Engineer: This site on a DUF2787 domain-containing protein from Vibrionaceae mixes acidic loops and basic side chains with exposed aromatic and aliphatic ones. How does a minibinder of 94 residues satisfy both the charges and the greasy patches?

The target sequence is MKRELLVHGKDLALPKSLHRHLEVVLDSFSLRADINRLSVNFRDISYYHRREGLHPVEMRFERDEDNRHIWKLVFIASFSYPDEHSPNVAPELYFNFKRGWFYQPDIQGCELARPQVIDLFTSWALAFCRQLRNQHFDDISANEIRT

The starting binder is MSEEELEEGVRLFKEDPDILEVLEKVAKEEGISVEEAAEILAENHPRALFLLRLLKDGSISSSSSSIRAIRRRLKRYVRRTLREAIRARRRRRR

Predicted complex (target, then binder):
Amino acid sequence: MKRELLVHGKDLALPKSLHRHLEVVLDSFSLRADINRLSVNFRDISYYHRREGLHPVEMRFERDEDNRHIWKLVFIASFSYPDEHSPNVAPELYFNFKRGWFYQPDIQGCELARPQVIDLFTSWALAFCRQLRNQHFDDISANEIRT
Amino acid sequence: MSEEELEEGVRLFKEDPDILEVLEKVAKEEGISVEEAAEILAENHPRALFLLRLLKDGSISSSSSSIRAIRRRLKRYVRRTLREAIRARRRRRR
């Protein structure tokens, strides 16, 4: 059964090409019928080894209550090393569609509906879609999350 | 991103003395023009321009010491992410 993607809320939309590509990504996973939450991680392995390349991205999805083939986008987060000596990546951008909230480190969070956040997300999503189409992420994996 | 949006981002980066200094240093290190460095930054790291705009319009903290700390972090972010993008692009070779 083909999986469909919905984006929570009406504040932000995905570019059409990204929306369709993410549906292809969701459909590619073998998922247990009883799971309702999923994280998909997009990684460029050289970023971890050489600190060069694409920043990792996590997307969280949850099943629609009424239509089990529908997955709703909960959040998108990108990560980066905070400085050259940090041993681990940390969140750098966080778009929560379900809560309508935007967060980044060191700055107070705000609503997704702010025009500057909409502009940021639009630019980010177009860059991400280009990277995805060009197959610059070499590790795309799903993690099922128990309720 | 439209050509107009890219050109505006590049202009804003080059107008800021702190960001321009970073662009100049990285461009020299990597053997590219400042213009190309600014384009790479704008295309690949929209967060950089977003933070620069927030700093310029005063939407971040009213404390001057907090603003300076965020500006210092922006400069480090730009230096790091620009190097990452340039080196990754070079490794892919065109």

Analyst: We can compare each variant with the best design so far. All structures and outcomes here are computed predictions, not experimental measurements.

Engineer: What about Asn44Ser+Arg47Gln+Ile60Leu+Arg87Leu? Binder Asn44 grazes target Arg130 and Gln131, while Arg47 lies against target Glu92 and Leu93 and hydrogen-bonds to Gln104 and the Glu92 backbone. Ile60 meets target Ile107, and Arg87 target Glu52.

Analyst: The complex is far less likely to form, by the model, which finds no reliable placement. Removing arginines beside acidic residues may hurt, but no change is isolated.

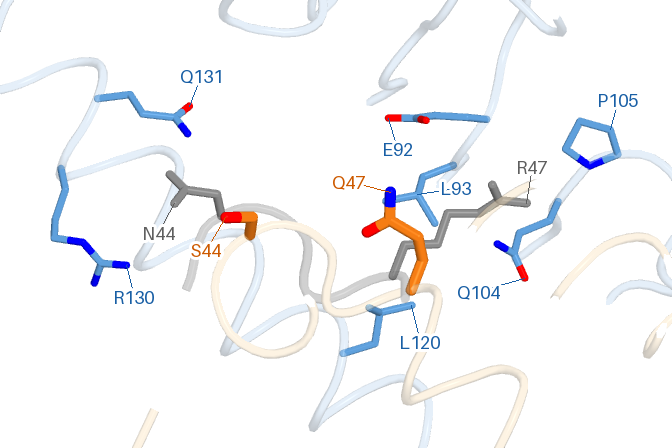
Arg47Gln and Asn44Ser near target Glu92, Gln104 and Arg130, with old side chains gray, new ones orange and target residues blue. The close-ups each come from a single predicted structure, whose polar contacts are dashed; the description keeps to bonds found in a majority of the models.

Engineer: And Asp57Ala+Ile60Tyr+Tyr77Met+Glu84Gln? Binder Asp57 brushes target Gln116, Ile60 meets target Ile107, and Tyr77 hydrogen-bonds to target Glu92. Binder Glu84 contacts target Tyr47 and hydrogen-bonds to His55.

Analyst: That is predicted to be severely damaging. The binder's position becomes uncertain, so no new contacts can explain it.

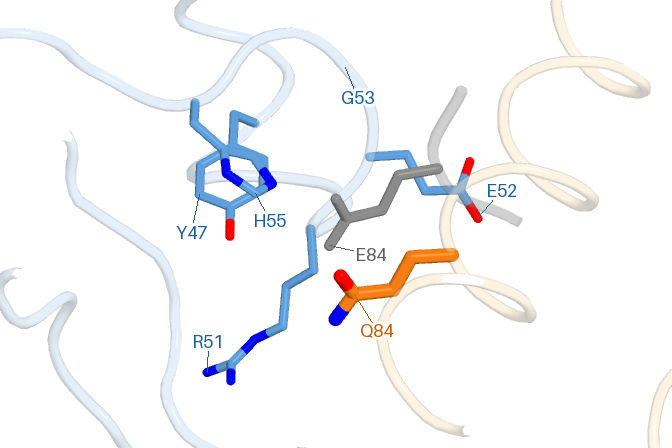
Binder Glu84Gln beside target Tyr47 and His55.

Engineer: Take Arg87Lys, where the arginine rests against target Glu52.

Analyst: The modelled interface deteriorates. Lysine keeps both the charge and the contact, so arginine's longer reach or flat guanidinium group may matter.

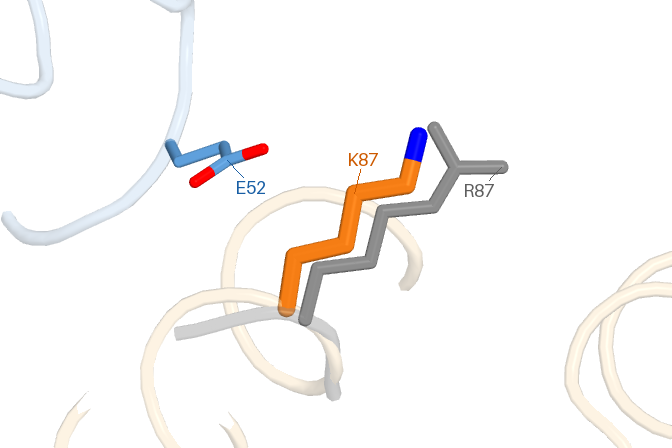
Arg87Lys beside target Glu52.

Engineer: What does Ile70Phe do? The isoleucine only skims target Asp106 and Ile107.

Analyst: It is predicted to stabilize the complex and is carried forward. Phenylalanine settles against target Ile107, although binder Phe50 loses touch with target Gln104. The larger ring probably fills space that isoleucine leaves open.

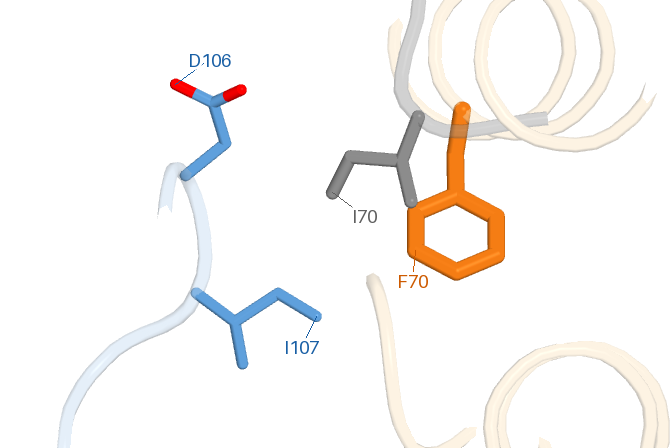
Ile70Phe beside target Asp106 and Ile107.

Engineer: Consider Pro46Ala+Phe50Leu+Tyr77Phe+Arg87Phe. Binder Pro46 touches target Ser123, and Phe50 nestles among target Phe102, Gln116 and Leu120. Tyr77 hydrogen-bonds to target Glu92, and Arg87 meets target Glu52.

Analyst: This is predicted to destabilize the complex greatly, leaving no dependable arrangement. Smaller side chains at 46 and 50, the missing hydroxyl and the lost charge could each contribute.

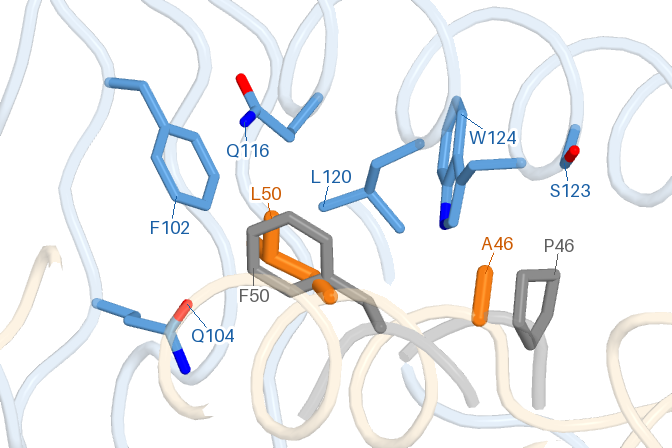
Phe50Leu and Pro46Ala near target Phe102, Leu120 and Ser123.

Engineer: And Phe50Trp alone, in that patch of target Phe102, Gln116 and Leu120?

Analyst: It is predicted to be tolerated, without clear gain, so Phe50 stays. Tryptophan trades target Phe102 for Gln104 and hydrogen-bonds to the Gln116 backbone, while binder Pro46 reaches target Ala127. Gains and losses may cancel.

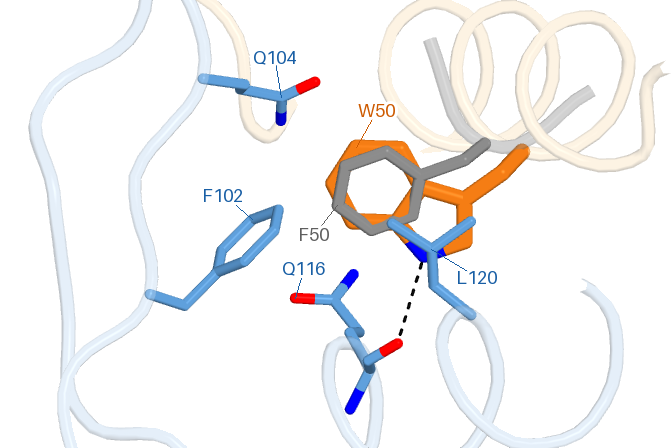
Phe50Trp among target Phe102, Gln104, Gln116 and Leu120.

Engineer: How about His45Ser+Leu51Glu+Glu84Asp+Arg87Leu? Binder His45 touches target His55, Leu51 grazes target Gln104 and Ile107, and Arg87 meets target Glu52. Binder Glu84 contacts target Tyr47 and Glu52 and hydrogen-bonds to His55 and, backbone to backbone, Gly53.

Analyst: The modelled interface deteriorates sharply. The binder sits differently, with Glu51 against target Tyr103 and the other changed residues making no lasting contact. Weaker anchoring along the target loop containing Glu52 and His55 could explain the shift.

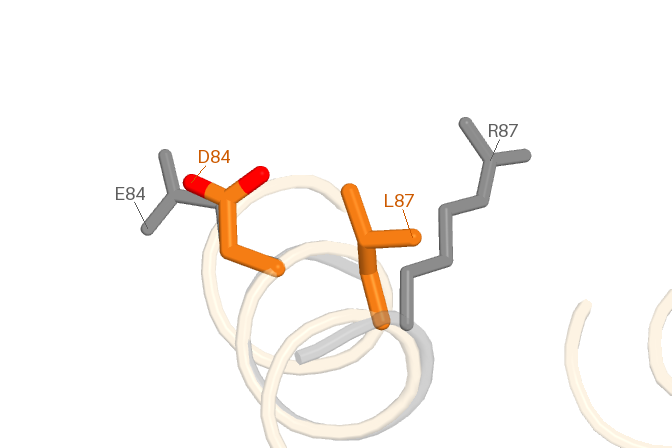
Glu84Asp and Arg87Leu, with the old binder laid onto the new pose and no target residue close enough to draw.

Engineer: What happens with Pro46His? The proline sits against target Ser123.

Analyst: The variant is much less likely to bind, by the model. Histidine still touches target Ser123, and binder Arg47 and Phe50 gain contacts, but Glu43 loses its backbone hydrogen bond to target Arg130 and His45 leaves target His55. Extra bulk, or the loss of proline's rigidity, probably disturbs the preceding stretch.

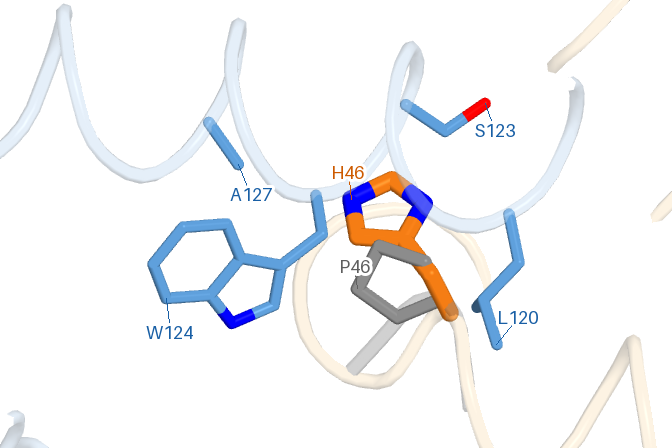
Pro46His near target Ser123, Trp124 and Ala127.

Engineer: And Arg90Leu, where the arginine has no persistent target contact?

Analyst: The prediction is essentially unchanged, so Arg90 remains. Leucine also stays clear of the target. Elsewhere, binder Phe50 regains target Gln104, and Arg92 loses a salt bridge to target Asp44.

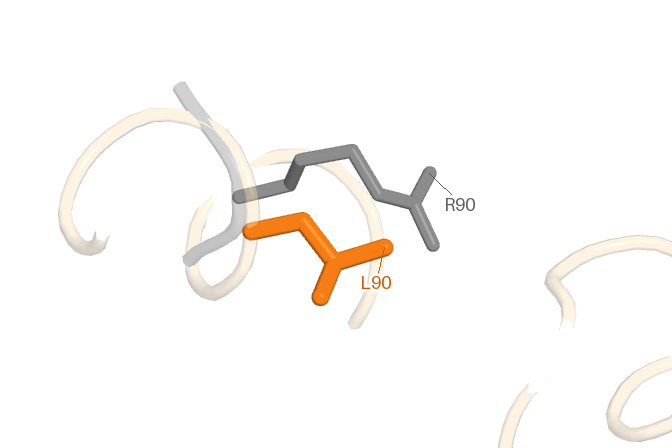
Arg90Leu, with no target residue close enough to draw.

Engineer: What about Phe50Trp+Ser66Glu+Ala85Leu+Ala88Gly? Binder Phe50 occupies its patch at target Phe102, Gln116 and Leu120. Ser66 and Ala85 make no regular contact, and Ala88 brushes target Glu52 and Gly53.

Analyst: The modelled interface improves, making this the best design so far. Trp50 contacts target Phe102, Gln104 and Leu120 and hydrogen-bonds to the Gln116 backbone. Leu85 and Gly88 skim the target loop around Gly53, while Glu66 stays clear.

Elsewhere, binder Asn44 hydrogen-bonds to target Gln131, Arg47 bonds to the target Glu92 backbone, and Pro46 reaches target Ala127, though Phe70 leaves target Ile107. Tryptophan alone was neutral, so the credit belongs to the combination.

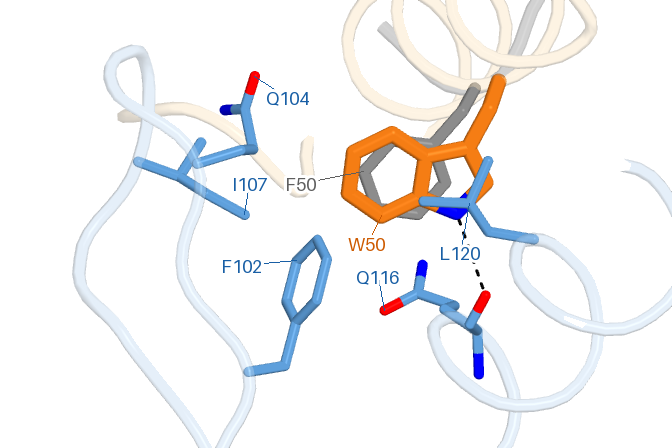
Phe50Trp among target Phe102, Gln104, Gln116 and Leu120.

Engineer: Now Arg73Ser+Arg79Val+Glu84Pro+Arg92Met. Binder Arg73, Arg79 and Arg92 form salt bridges with target Asp106, Glu84 and Asp44, respectively. The binder's own Glu84 contacts target Tyr47 and Arg51 and hydrogen-bonds to Gly53 and His55.

Analyst: This is predicted to be damaging. Those salt bridges vanish, as does that of binder Arg47 with target Asp106. Pro84 keeps the backbone bond to target Gly53 but not the bond to His55, and Met92 touches target His136. Lost charge pairing is a plausible cause, though proline may also strain the helix.

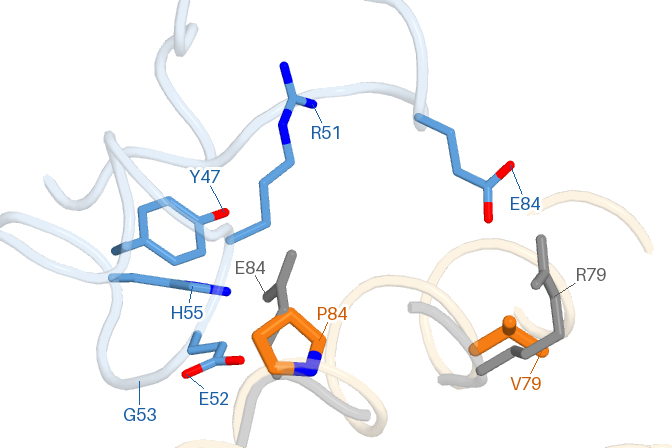
Binder Glu84Pro and Arg79Val near target Tyr47, His55 and Glu84.

Engineer: Does Glu15Ser matter? This first-helix glutamate makes no sustained target contact.

Analyst: It is predicted to be neutral and is not kept. Serine likewise stays out of the interface.

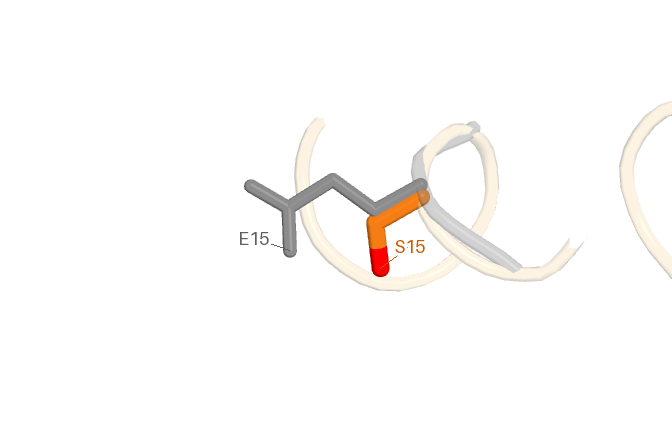
Glu15Ser, with no target residue close enough to draw.

Engineer: And Leu85Trp? The leucine just reaches target Gly53 and Leu54.

Analyst: The variant is about as likely to bind, by the model, so leucine stays. Tryptophan lies against target Leu54 and Gln131, but binder Asn44, His45 and Tyr77 lose interactions, perhaps offsetting the added packing.

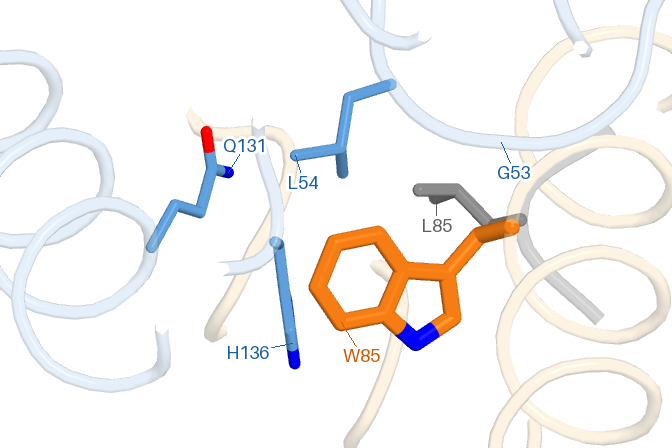
Leu85Trp near target Gly53, Leu54 and Gln131.

Engineer: Consider Glu43Leu+His45Phe+Leu54Pro+Arg92Asn. Binder Glu43 makes a backbone hydrogen bond with target Arg130, His45 touches target His55, and Leu54 grazes target Ile107 and Gln116. Arg92 pairs with target Asp44 and rests against His136.

Analyst: These are predicted to destabilize the complex severely. Leu43 and Phe45 preserve the old contacts, but Pro54 loses touch and Asn92 only brushes target His136. The missing salt bridge or a proline within the binder's fourth helix could be responsible.

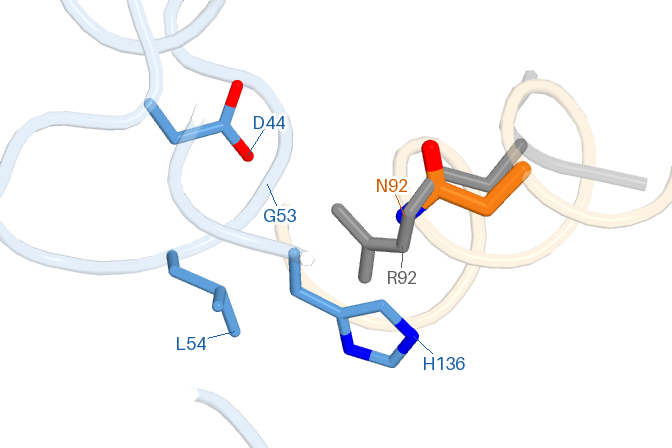
Arg92Asn near target Asp44 and His136.

Engineer: What about Arg73Leu alone? The arginine forms a salt bridge with target Asp106.

Analyst: Binding becomes far less likely, by the model, and no trustworthy placement emerges. Leucine cannot pair with aspartate, suggesting this charge is an anchor. The earlier variant containing Ser73 stayed docked, however, so leucine's greasy bulk may add to the cost.

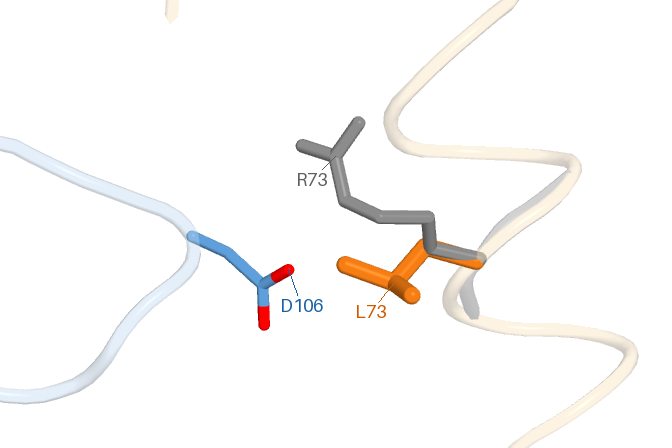
Arg73Leu near target Asp106, with the variant laid onto the earlier design's pose.

Engineer: And Asp57Pro+Ser59Thr+Tyr77Leu+Arg80Ile? Binder Asp57 and Ser59 skim target Gln116, and Tyr77 hydrogen-bonds to target Glu92. Arg80 bonds to the backbone of target Tyr81 and Pro82 and touches Asp83.

Analyst: The set is predicted to be tolerated, with no advantage, and is not adopted. Ile80 lies against target Asp83 and Glu84, while the other changed residues lose contact. Those hydrogen bonds seem dispensable here, perhaps because the new packing compensates.

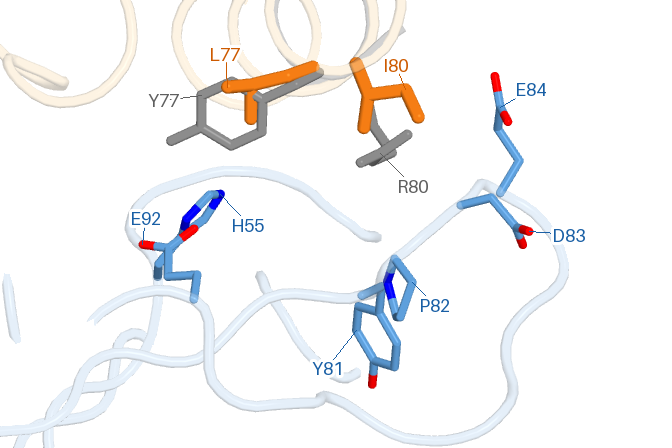
Arg80Ile and Tyr77Leu near target Tyr81, Pro82, Asp83, Glu84 and Glu92.

Engineer: What does Trp50Phe do in this background? The tryptophan contacts target Phe102, Gln104 and Leu120 and bonds to the Gln116 backbone.

Analyst: The modelled interface holds about level, and Trp50 stays. Phenylalanine meets target Phe102, Gln116 and Leu120 without the hydrogen bond, and binder Asn44 and Pro46 lose their contacts with target Gln131 and Ala127. Aromatic packing therefore seems to matter more than the indole's bond.

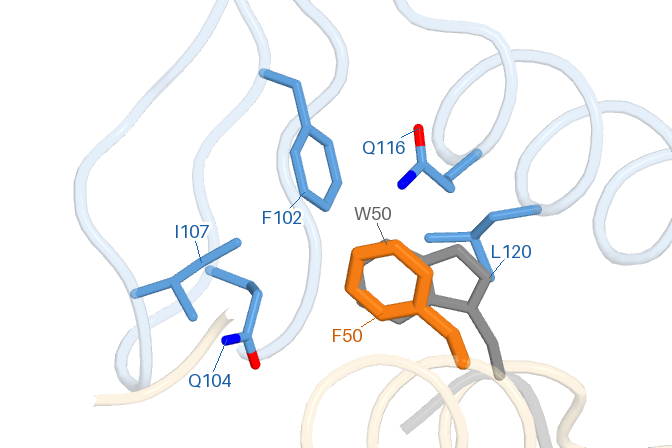
Trp50Phe among target Phe102, Gln104, Gln116 and Leu120.

Engineer: And Ile32Val, at a loop position with no consistent target contact?

Analyst: It is predicted to make little difference and is not retained. Valine also stays clear. Binder Tyr77 loses its hydrogen bond to target Glu92, again without evident cost.

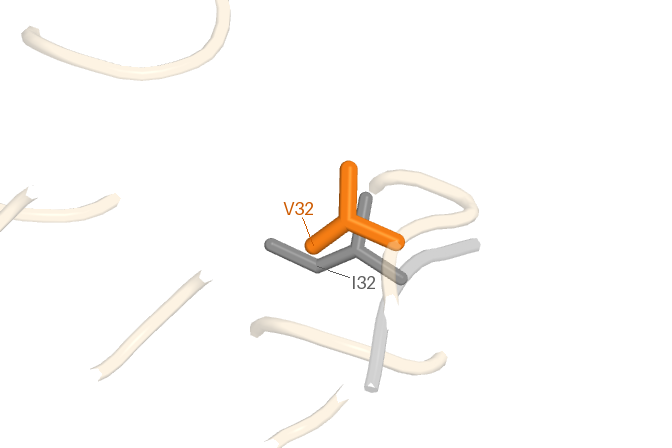
Ile32Val, with no target residue close enough to draw.

Engineer: Which design comes out best overall?

Analyst: The one carrying Phe50Trp+Ser66Glu+Ile70Phe+Ala85Leu+Ala88Gly. It is far more likely to bind than the start, by the model, and its interface is predicted with confidence.

Its sequence is MSEEELEEGVRLFKEDPDILEVLEKVAKEEGISVEEAAEILAENHPRALWLLRLLKDGSISSSSSEIRAFRRRLKRYVRRTLRELIRGRRRRRR

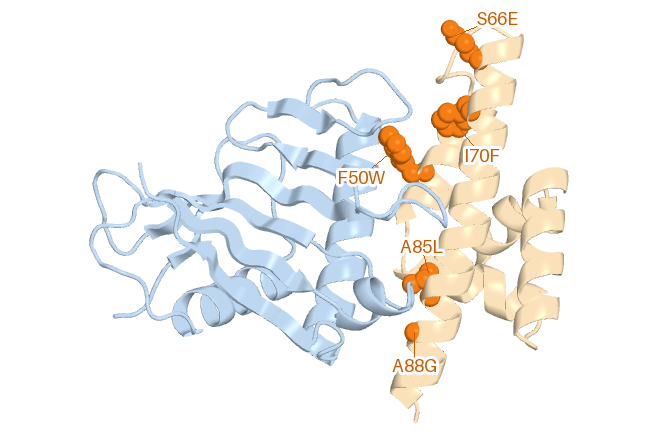
The final complex, with the target pale blue, the binder pale orange and side chains that differ from the start as orange spheres.

Engineer: So what does this target want from a binder?

Analyst: The predictions favor arginines facing its acidic loops, with aromatic packing nearby. Single changes support binder Arg73 at target Asp106, Arg87 over lysine at target Glu52, Pro46 over histidine at target Ser123, and Phe70 over isoleucine near target Asp106 and Ile107. At binder position 50, either phenylalanine or tryptophan suits the patch around target Phe102 and Leu120.

Binder Arg47, Arg79 and Arg92 also pair with target acids, and binder Glu84 holds the target loop at Gly53 and His55. These look worth keeping, although they were changed only in groups. Binder positions 15, 32, 85 and 90 appear more forgiving, as do 77 and 80 in one combination. The predictions argue against stripping charges that face target acids, crowding position 46, or assuming that an extra contact means a better interface.